# Reading a Protein Interface One Mutation at a Time

Target, an allene oxide cyclase barrel-like domain-containing protein from Actinomycetes: MRPRRARPVLSAVVLAAASGTAACGTNSAAAVASDPAPGCNVMDHLEEKIVAFSLNELGGPYPSLHDSATYQTRLYDSSGKQIATVYGKANIADRLPNGDLLEYSEETIELPAGTIESQGIYNVTQGQAHKWQFMPAIGTKGAYKGKMGKRSFKILKDGELLDAKIEVCPVK

Starting binder, a small helical protein: MIKFDNFPDETQERLREIMGENFVKTFVKMDKKSREMIKEYIKNEFSKEEAELIIKFLEEQRREYLEA

Co-folded model of the target and the binder:
């Protein structure tokens, strides 16, 4: 028997109304960047807030296969300064045999020093359980051009707040 | 046809570390510039012979995706 029938679930990046809100007990240190390898840009312990969202439910209660969304978030550093705006679109792309849903997202991340684009599939069901997810990230403009790495995110408070990390390094 | 499960376990794990558990599904959906960057990374991460096999496999998966 399913304990929760109507989970109004956004992507792990933007759209979440999952249970498990008590998982905020981890002591993430203030966003102290580790020493990056030469040429890497690391932005860690970012606070991500949802500022716009539009859901398109085509086949039943969200999340269902082929549901889609467009969204905008803002990334803040540990001092509370906005360092990026994220523009994204996502769709529920597949269902695993165990019932977990896979979501595909495409994101453009605008920062003062340039642009990073991120596209990938992640397990949105696990994201709703407040587990880290990531997508590949590609620097396309400015300081990030020609760099590659990861755009990572974890729900801290459903429907509101995520922890995020962006790391891109030169391709050798 | 090359299958992902036929690559050595270490290679599969490394590819998942780069792009996630659903590596193939990610690659076939991403745009061209992202696919080219991933292929360049693979060329730098693996031996020439293994990188060629991985890239051939990924391109076959992309072609199959487009034909579906």
């Amino acid at each position: 028997m399913r304990p929760r029938r109507a989970r109004p679930v956004l992507s792990a990046v933007v759209l979440a109304a999952a249970s498990g809100t008590a998982a905020c007990g981890t002591n993430s240190a203030a966003a102290v960047a580790s020493d990056p390898a030469p040429g890497c840009n690391v932005m860690d312990h970012l606070e991500e807030k949802i500022v716009a969202f539009s859901l398109n439910e085509l086949g039943g209660p969200y999340p269902s296969l082929h549901d889609s969304a467009t969204y905008q978030t803002r990334l803040y550093d540990s001092s509370g300064k906005q360092i990026a705006t994220v523009y994204g679109k996502a769709n529920i792309a597949d269902r695993l045999p165990n019932g977990d849903l896979l979501e595909y997202s495409e994101e453009t991340i605008e920062l003062p020093a340039g642009t990073i684009e991120s596209q990938g599939i992640y397990n949105v069901t696990q994201g709703q359980a407040h587990k880290w997810q990531f997508m590949p990230a590609i620097g396309t403009k400015g300081a990030y051009k020609g760099k590659m790495g990861k755009r990572s995110f974890k729900i801290l408070k459903d429907g509101e707040l995520l922890d995020a990390k962006i790391e891109v390094c030169p391709v050798k | 046809m090359i299958k992902f499960d036929n690559f050595p376990d270490e290679t599969q794990e490394r590819l998942r570390e780069i792009m996630g558990e659903n590596f193939v599904k990610t690659f076939v959906k991403m745009d061209k510039k992202s696919r080219e960057m991933i292929k360049e990374y693979i060329k730098n991460e693996f031996s020439k012979e293994e990188a060629e096999l991985i890239i051939k496999f990924l391109e076959e998966q992309r072609r199959e995706y487009l034909e579906a």

Every structure here is a computed model, and every effect on binding is a prediction drawn from such models, not a measurement.

## Trial 1: Glu17Ile

The current lead is the starting design. Checked in silico against it, Glu17Ile looks like a binder downgrade, and a large one. Residue 17 lies in the binder's first helix, where its backbone hydrogen-bonds to the target's Lys150. With isoleucine there, the model no longer settles on a reliable placement against the target. The contacts don't explain so large a drop, because the bond they show comes from the backbone rather than from the side chain that changed. The current lead stays as it was.

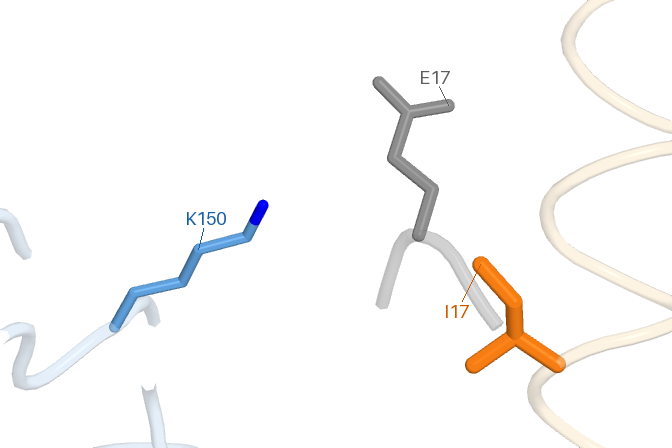
Close-up of Glu17Ile laid onto the earlier design's pose, with the old side chain in gray, the new one in orange and the target's Lys150 in blue. Here and below, any dashes link polar atoms that lie close in one sampled model; a bond that most other predictions lack is treated as absent in the text.

## Trial 2: Ser34Met

Predicted engagement of the target by the Ser34Met variant intensifies, by a wide margin. Residue 34 sits in the binder's third helix. The serine hydrogen-bonds to the target's Gln119. Methionine gives up that bond and instead lies against Ser118, Gln119, Pro136, Ala137 and Ile138, while the binder's Met30 loses its contact with Gln119. A likely reason is that a long, greasy side chain covers this largely nonpolar patch better than a short polar one. Ser34Met is kept and becomes the current lead.

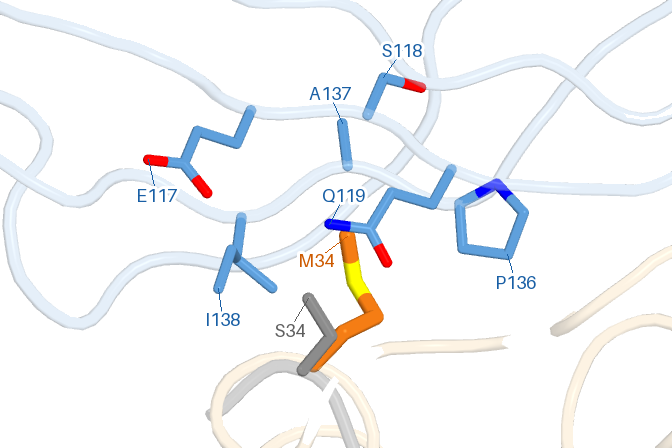
Close-up of Ser34Met with the target's Glu117, Ser118, Gln119, Pro136, Ala137 and Ile138.

## Trial 3: Arg63Lys

Effect on predicted affinity, Arg63Lys: essentially none expected. Residue 63 is in the binder's fourth helix and has no steady contact with the target, either as arginine or as lysine. Both side chains are also positively charged, so the swap changes little that the target could sense. The current lead is unchanged.

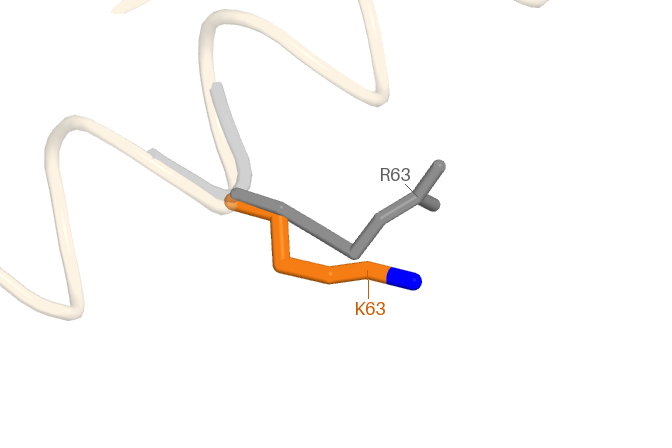
Close-up of Arg63Lys, with no target residue near enough to be drawn.

## Trial 4: Met37Ala

The predicted affinity conferred by Met37Ala roughly equals that of the current lead. Met37, in the third helix, rests against the target's Ile138, Gly146 and Met148. Alanine keeps only the contact with Ile138, and the binder's Glu40 drops its contact with Val171. The shorter side chain simply reaches less of the target, yet the prediction hardly moves, which suggests that methionine's extra contacts add little here. The mutation is not kept.

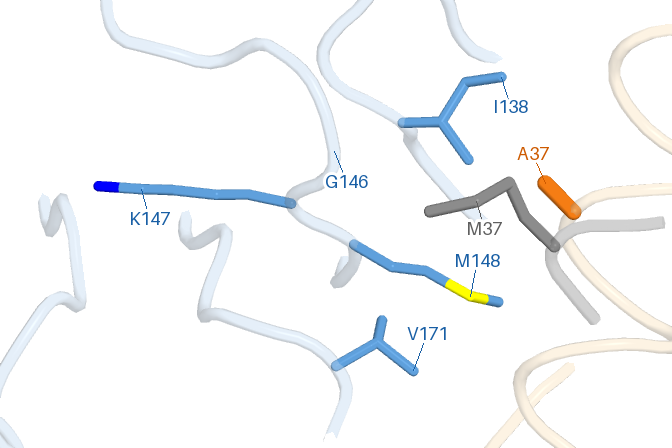
Close-up of Met37Ala with the target's Ile138, Gly146, Lys147, Met148 and Val171.

## Trial 5: Lys29Arg

Under Lys29Arg, binding to the target is predicted to be better, a plain gain rather than a dramatic one. Residue 29, in the second helix, hydrogen-bonds through its backbone to the target's Tyr104, and its side chain lies against Tyr104 and Ile121. The listed contacts are the same after the change, so they don't explain the gain. One possibility is that arginine, which keeps the positive charge but carries it on a broader, flatter group, sits better beside the aromatic ring of Tyr104. Lys29Arg joins Ser34Met in the current lead.

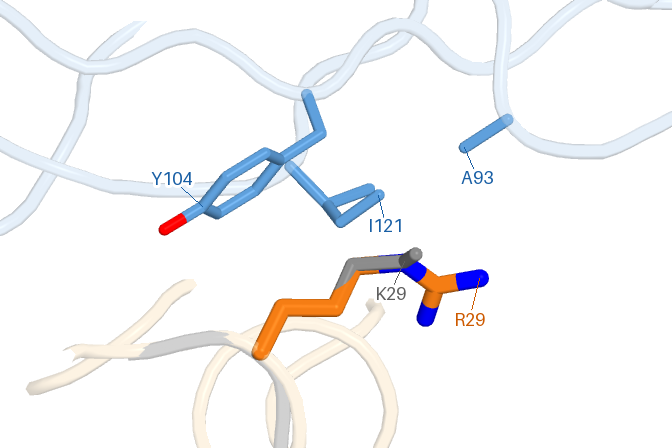
Close-up of Lys29Arg with the target's Ala93, Tyr104 and Ile121.

## Trial 6: Met37Arg

Checked in silico, Met37Arg looks like a wash. Arginine still touches the target's Ile138 and Gly146, as methionine does, and its side chain adds hydrogen bonds to the backbone of Gly139, Gly146 and Lys147. Nearby, the binder's Lys33 gains contact with Ile138, while Thr26 loses Pro136. The new bonds bring no predicted benefit, perhaps because a charged side chain must shed water to make them. The current lead keeps Met37.

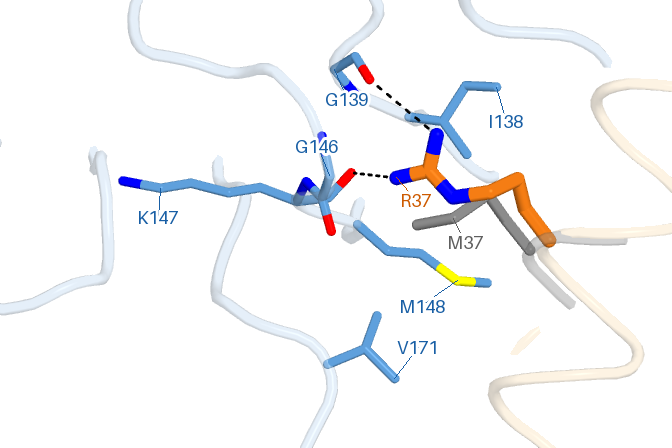
Close-up of Met37Arg with the target's Ile138, Gly139, Gly146, Lys147, Met148 and Val171.

## Trial 7: Met34Phe

Predicted engagement of the target by the Met34Phe variant wanes, a plain loss. In the current lead, Met34 touches the target's Ser118, Gln119 and Ile138. Phenylalanine touches all of these and adds Glu117, Pro136 and Ala137. Elsewhere, the binder's Asn44 gains Val171 and Thr26 loses Pro136. More contact at the mutated site comes with a worse prediction, so the contacts alone don't account for it. The bulky, rigid ring may fit less comfortably than flexible methionine. Met34 stays.

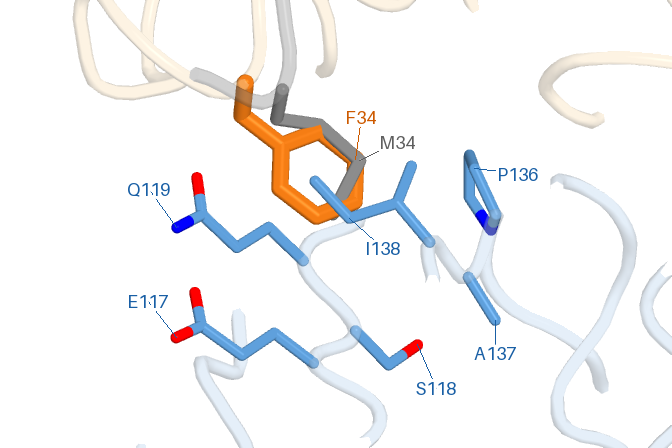
Close-up of Met34Phe with the target's Glu117, Ser118, Gln119, Pro136, Ala137 and Ile138.

## Trial 8: Asn44Ala

Effect on predicted affinity, Asn44Ala: next to none expected. Asn44, toward the end of the third helix, leans on the target's Lys172. Alanine makes only slight contact with Val171 and Lys172, while the binder's Met37 picks up Met148. Trimming the side chain appears to cost little, which suggests that asparagine was contributing little here. The current lead stands.

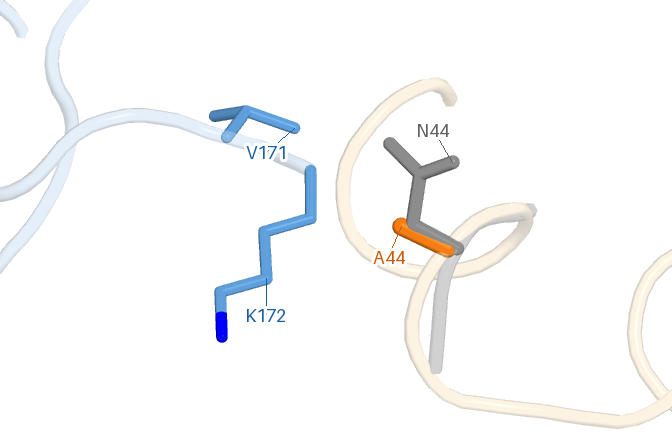
Close-up of Asn44Ala with the target's Val171 and Lys172.

## Trial 9: Asn22Tyr

The predicted affinity conferred by Asn22Tyr is about equal to that of the current lead. Asn22 is in the loop between the first two helices, against the target's Leu102 and Ile121. Tyrosine keeps both contacts, reaches Leu96 and Asn123, and hydrogen-bonds to Asn123. The binder's Lys33 also gains Ile138, but Thr26 loses Pro136. The larger side chain finds more to touch without a predicted gain, and the contacts don't show why. The mutation is set aside.

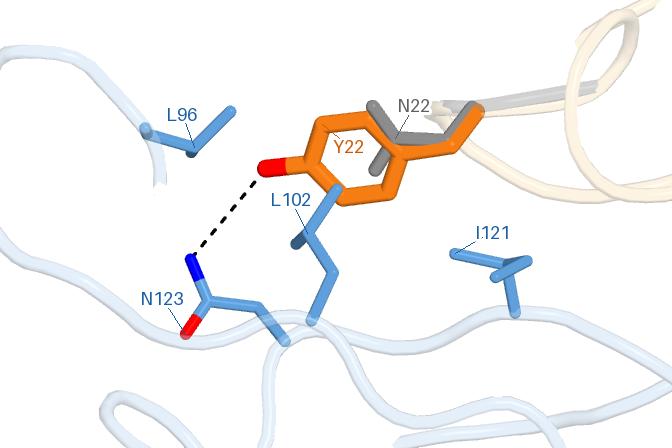
Close-up of Asn22Tyr with the target's Leu96, Leu102, Ile121 and Asn123.

## Trial 10: Met19Leu

Under Met19Leu, predicted binding to the target is practically unaffected. Residue 19, near the end of the first helix, presses against the target's Pro136 before and after the change, and the binder's Lys33 gains contact with Ile138. Methionine and leucine are both nonpolar and similar in size, so either can plausibly serve beside a proline. The current lead retains Met19.

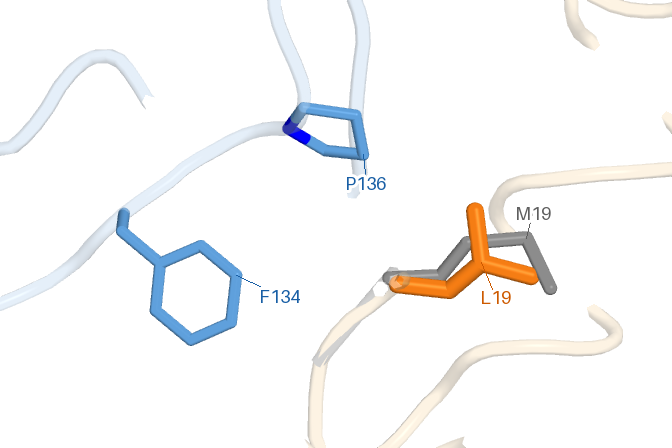
Close-up of Met19Leu with the target's Phe134 and Pro136.

## Trial 11: Gly20Met

Checked in silico, Gly20Met looks like a severe binder downgrade. Gly20 is in the loop after the first helix and only just meets the target's Phe134. With methionine, the model can no longer place the binder dependably. Glycine has no side chain, so the likeliest trouble is that methionine adds bulk where there is little room for it. Gly20 remains.

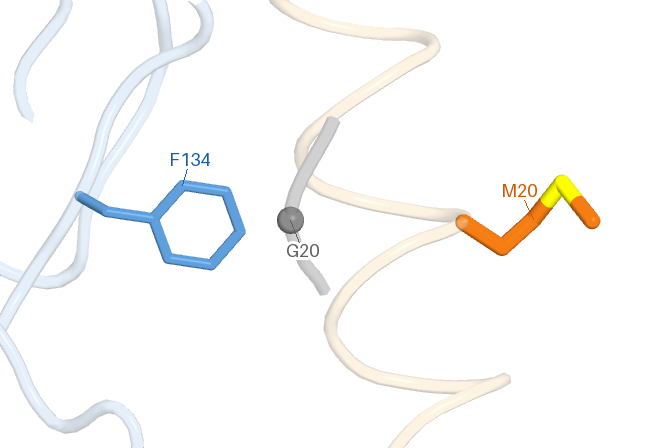
Close-up of Gly20Met laid onto the earlier design's pose, with the target's Phe134.

## Trial 12: Glu40Gln

Predicted engagement of the target by the Glu40Gln variant persists nearly unchanged. Glu40, in the third helix, makes slight contact with the target's Val171, and glutamine rests against it a little more firmly. The two side chains are close in size and differ mainly in charge. Valine is nonpolar and offers that charge no partner, which may be why losing it matters so little. The current lead keeps Glu40.

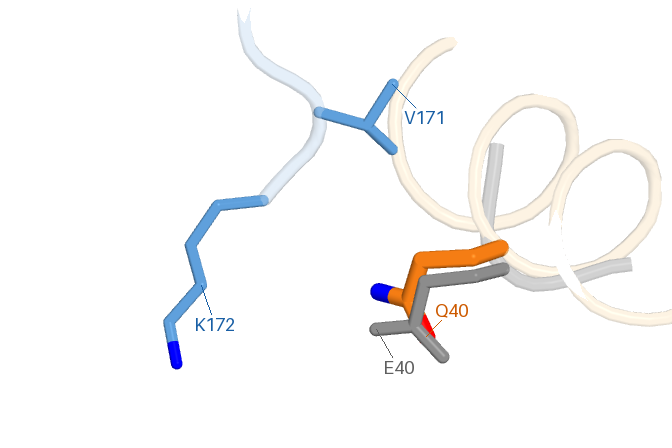
Close-up of Glu40Gln with the target's Val171 and Lys172.

## Trial 13: Glu17Tyr

Effect on predicted affinity, Glu17Tyr: no real change expected. The backbone hydrogen bond to the target's Lys150 survives, and the tyrosine ring adds contact with the same lysine. Isoleucine at this position fared far worse, yet tyrosine also removes glutamate's negative charge. Loss of that charge alone therefore cannot explain the isoleucine result. The current lead holds.

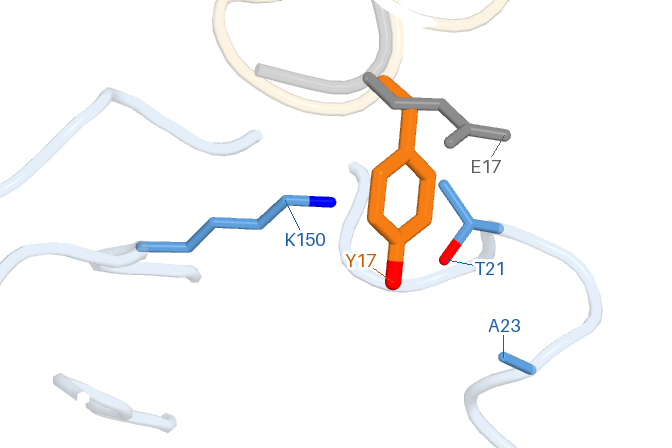
Close-up of Glu17Tyr with the target's Thr21, Ala23 and Lys150.

## Trial 14: Met30Gln

The predicted affinity conferred by Met30Gln trails that of the current lead by a wide margin. Met30 sits in the loop between the second and third helices, touching the target's Gln119 and Pro136. With glutamine, the model loses any dependable placement of the binder. The two side chains are similar in length, so polarity is the likelier culprit: glutamine is a poorer partner for nonpolar Pro136. Met30 stays.

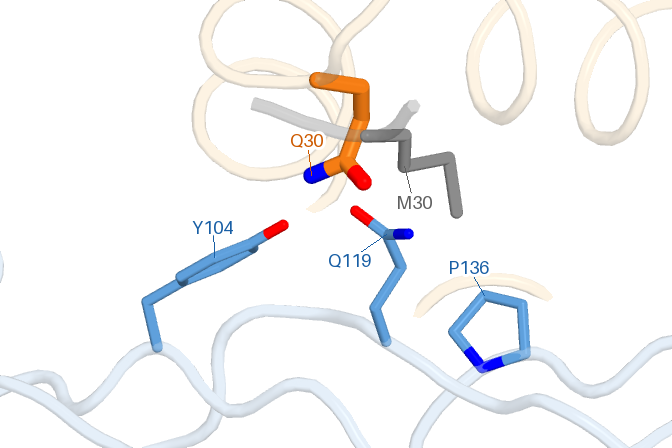
Close-up of Met30Gln with the target's Tyr104, Gln119 and Pro136.

## Trial 15: Met34His

Under Met34His, binding to the target is predicted to be much as before. Histidine keeps methionine's contacts with the target's Gln119 and Ile138, trades Ser118 for Glu117, and hydrogen-bonds to Gln119. The binder's Lys33 gains Ile138. The polar contact may make up for the greasy surface that is lost. The current lead keeps Met34.

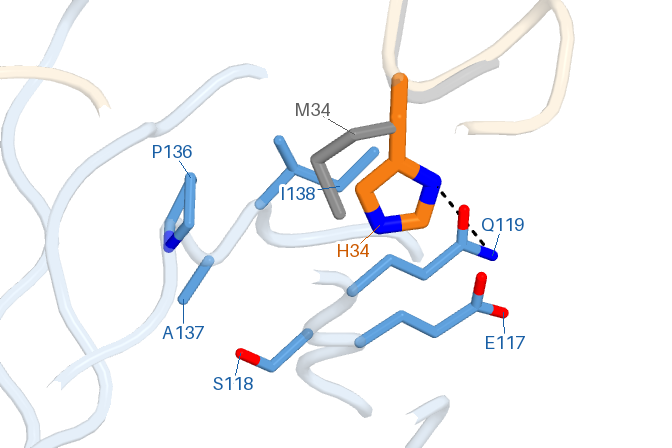
Close-up of Met34His with the target's Glu117, Ser118, Gln119, Pro136, Ala137 and Ile138.

## Trial 16: Arg29Leu

Checked in silico, Arg29Leu looks like a binder downgrade, plain but not drastic. Leucine keeps the backbone hydrogen bond to the target's Tyr104 and the contacts with Tyr104 and Ile121. Around it, the binder's Lys25 gains contact with Asp94 but loses Leu102, and Met30 loses Pro136. Since residue 29's own contacts persist, the loss of arginine's charged, polar end is a reasonable suspect. Arg29 stays.

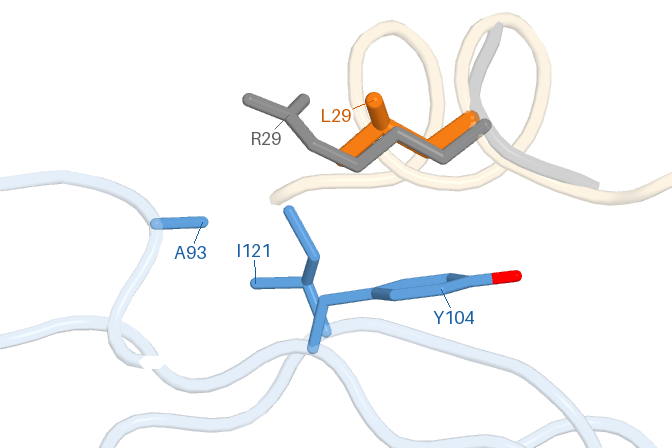
Close-up of Arg29Leu with the target's Ala93, Tyr104 and Ile121.

## Trial 17: Tyr41Ser

Predicted engagement of the target by the Tyr41Ser variant persists with little change. Tyr41, in the third helix, touches the target's Met148, and the much smaller serine still does. The binder's Met37 also gains Met148 and Ile38 gains Pro136, while Thr26 loses Pro136. Those neighboring gains may offset the lost ring. The mutation is not adopted.

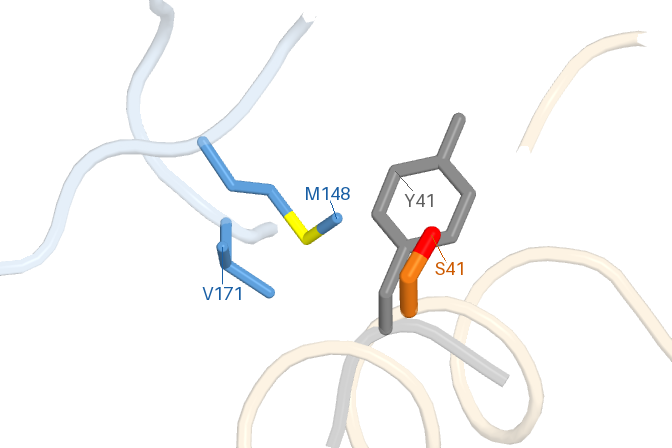
Close-up of Tyr41Ser with the target's Met148 and Val171.

## The final design

The overall best is the starting design plus Ser34Met and Lys29Arg, predicted to bind far better than the start: MIKFDNFPDETQERLREIMGENFVKTFVRMDKKMREMIKEYIKNEFSKEEAELIIKFLEEQRREYLEA

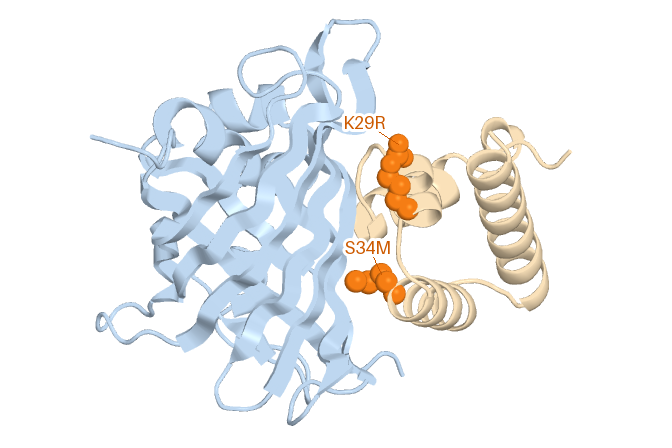
The whole final complex, with the target in pale blue, the binder in pale orange and the changed side chains, Met34 and Arg29, as orange spheres.

## What this target wants from a binder

The predictions favor a flexible, nonpolar side chain at position 34, over the target's Ser118, Gln119 and Ile138. Methionine is far ahead of serine there, histidine about matches methionine, and phenylalanine falls behind it. Filling the patch helps, but more contact is not automatically better.

At position 29, beside Tyr104 and Ile121, they favor arginine over both lysine and leucine. A positive charge alone is not the whole story, since lysine has one too.

Two loop positions look demanding. Position 30 should stay nonpolar against Pro136, as glutamine is predicted to be very costly. Position 20 should stay glycine, as methionine there is just as damaging. At position 17, avoid isoleucine; glutamate and tyrosine both appear acceptable.

Other positions are more forgiving. Position 19 takes methionine or leucine, 22 asparagine or tyrosine, 37 methionine, alanine or arginine, 40 glutamate or glutamine, 41 tyrosine or serine, and 44 asparagine or alanine. Position 63 lies away from the target, so changing it offers little.

Some modelled features were never varied, so their worth is open. Lys25 pairs with the target's Asp94 and Lys33 with its Glu117, which makes both lysines sensible to keep. Asp31 hydrogen-bonds to Gln119 but places a negative charge near Glu117, so adding more negative charge there seems unwise.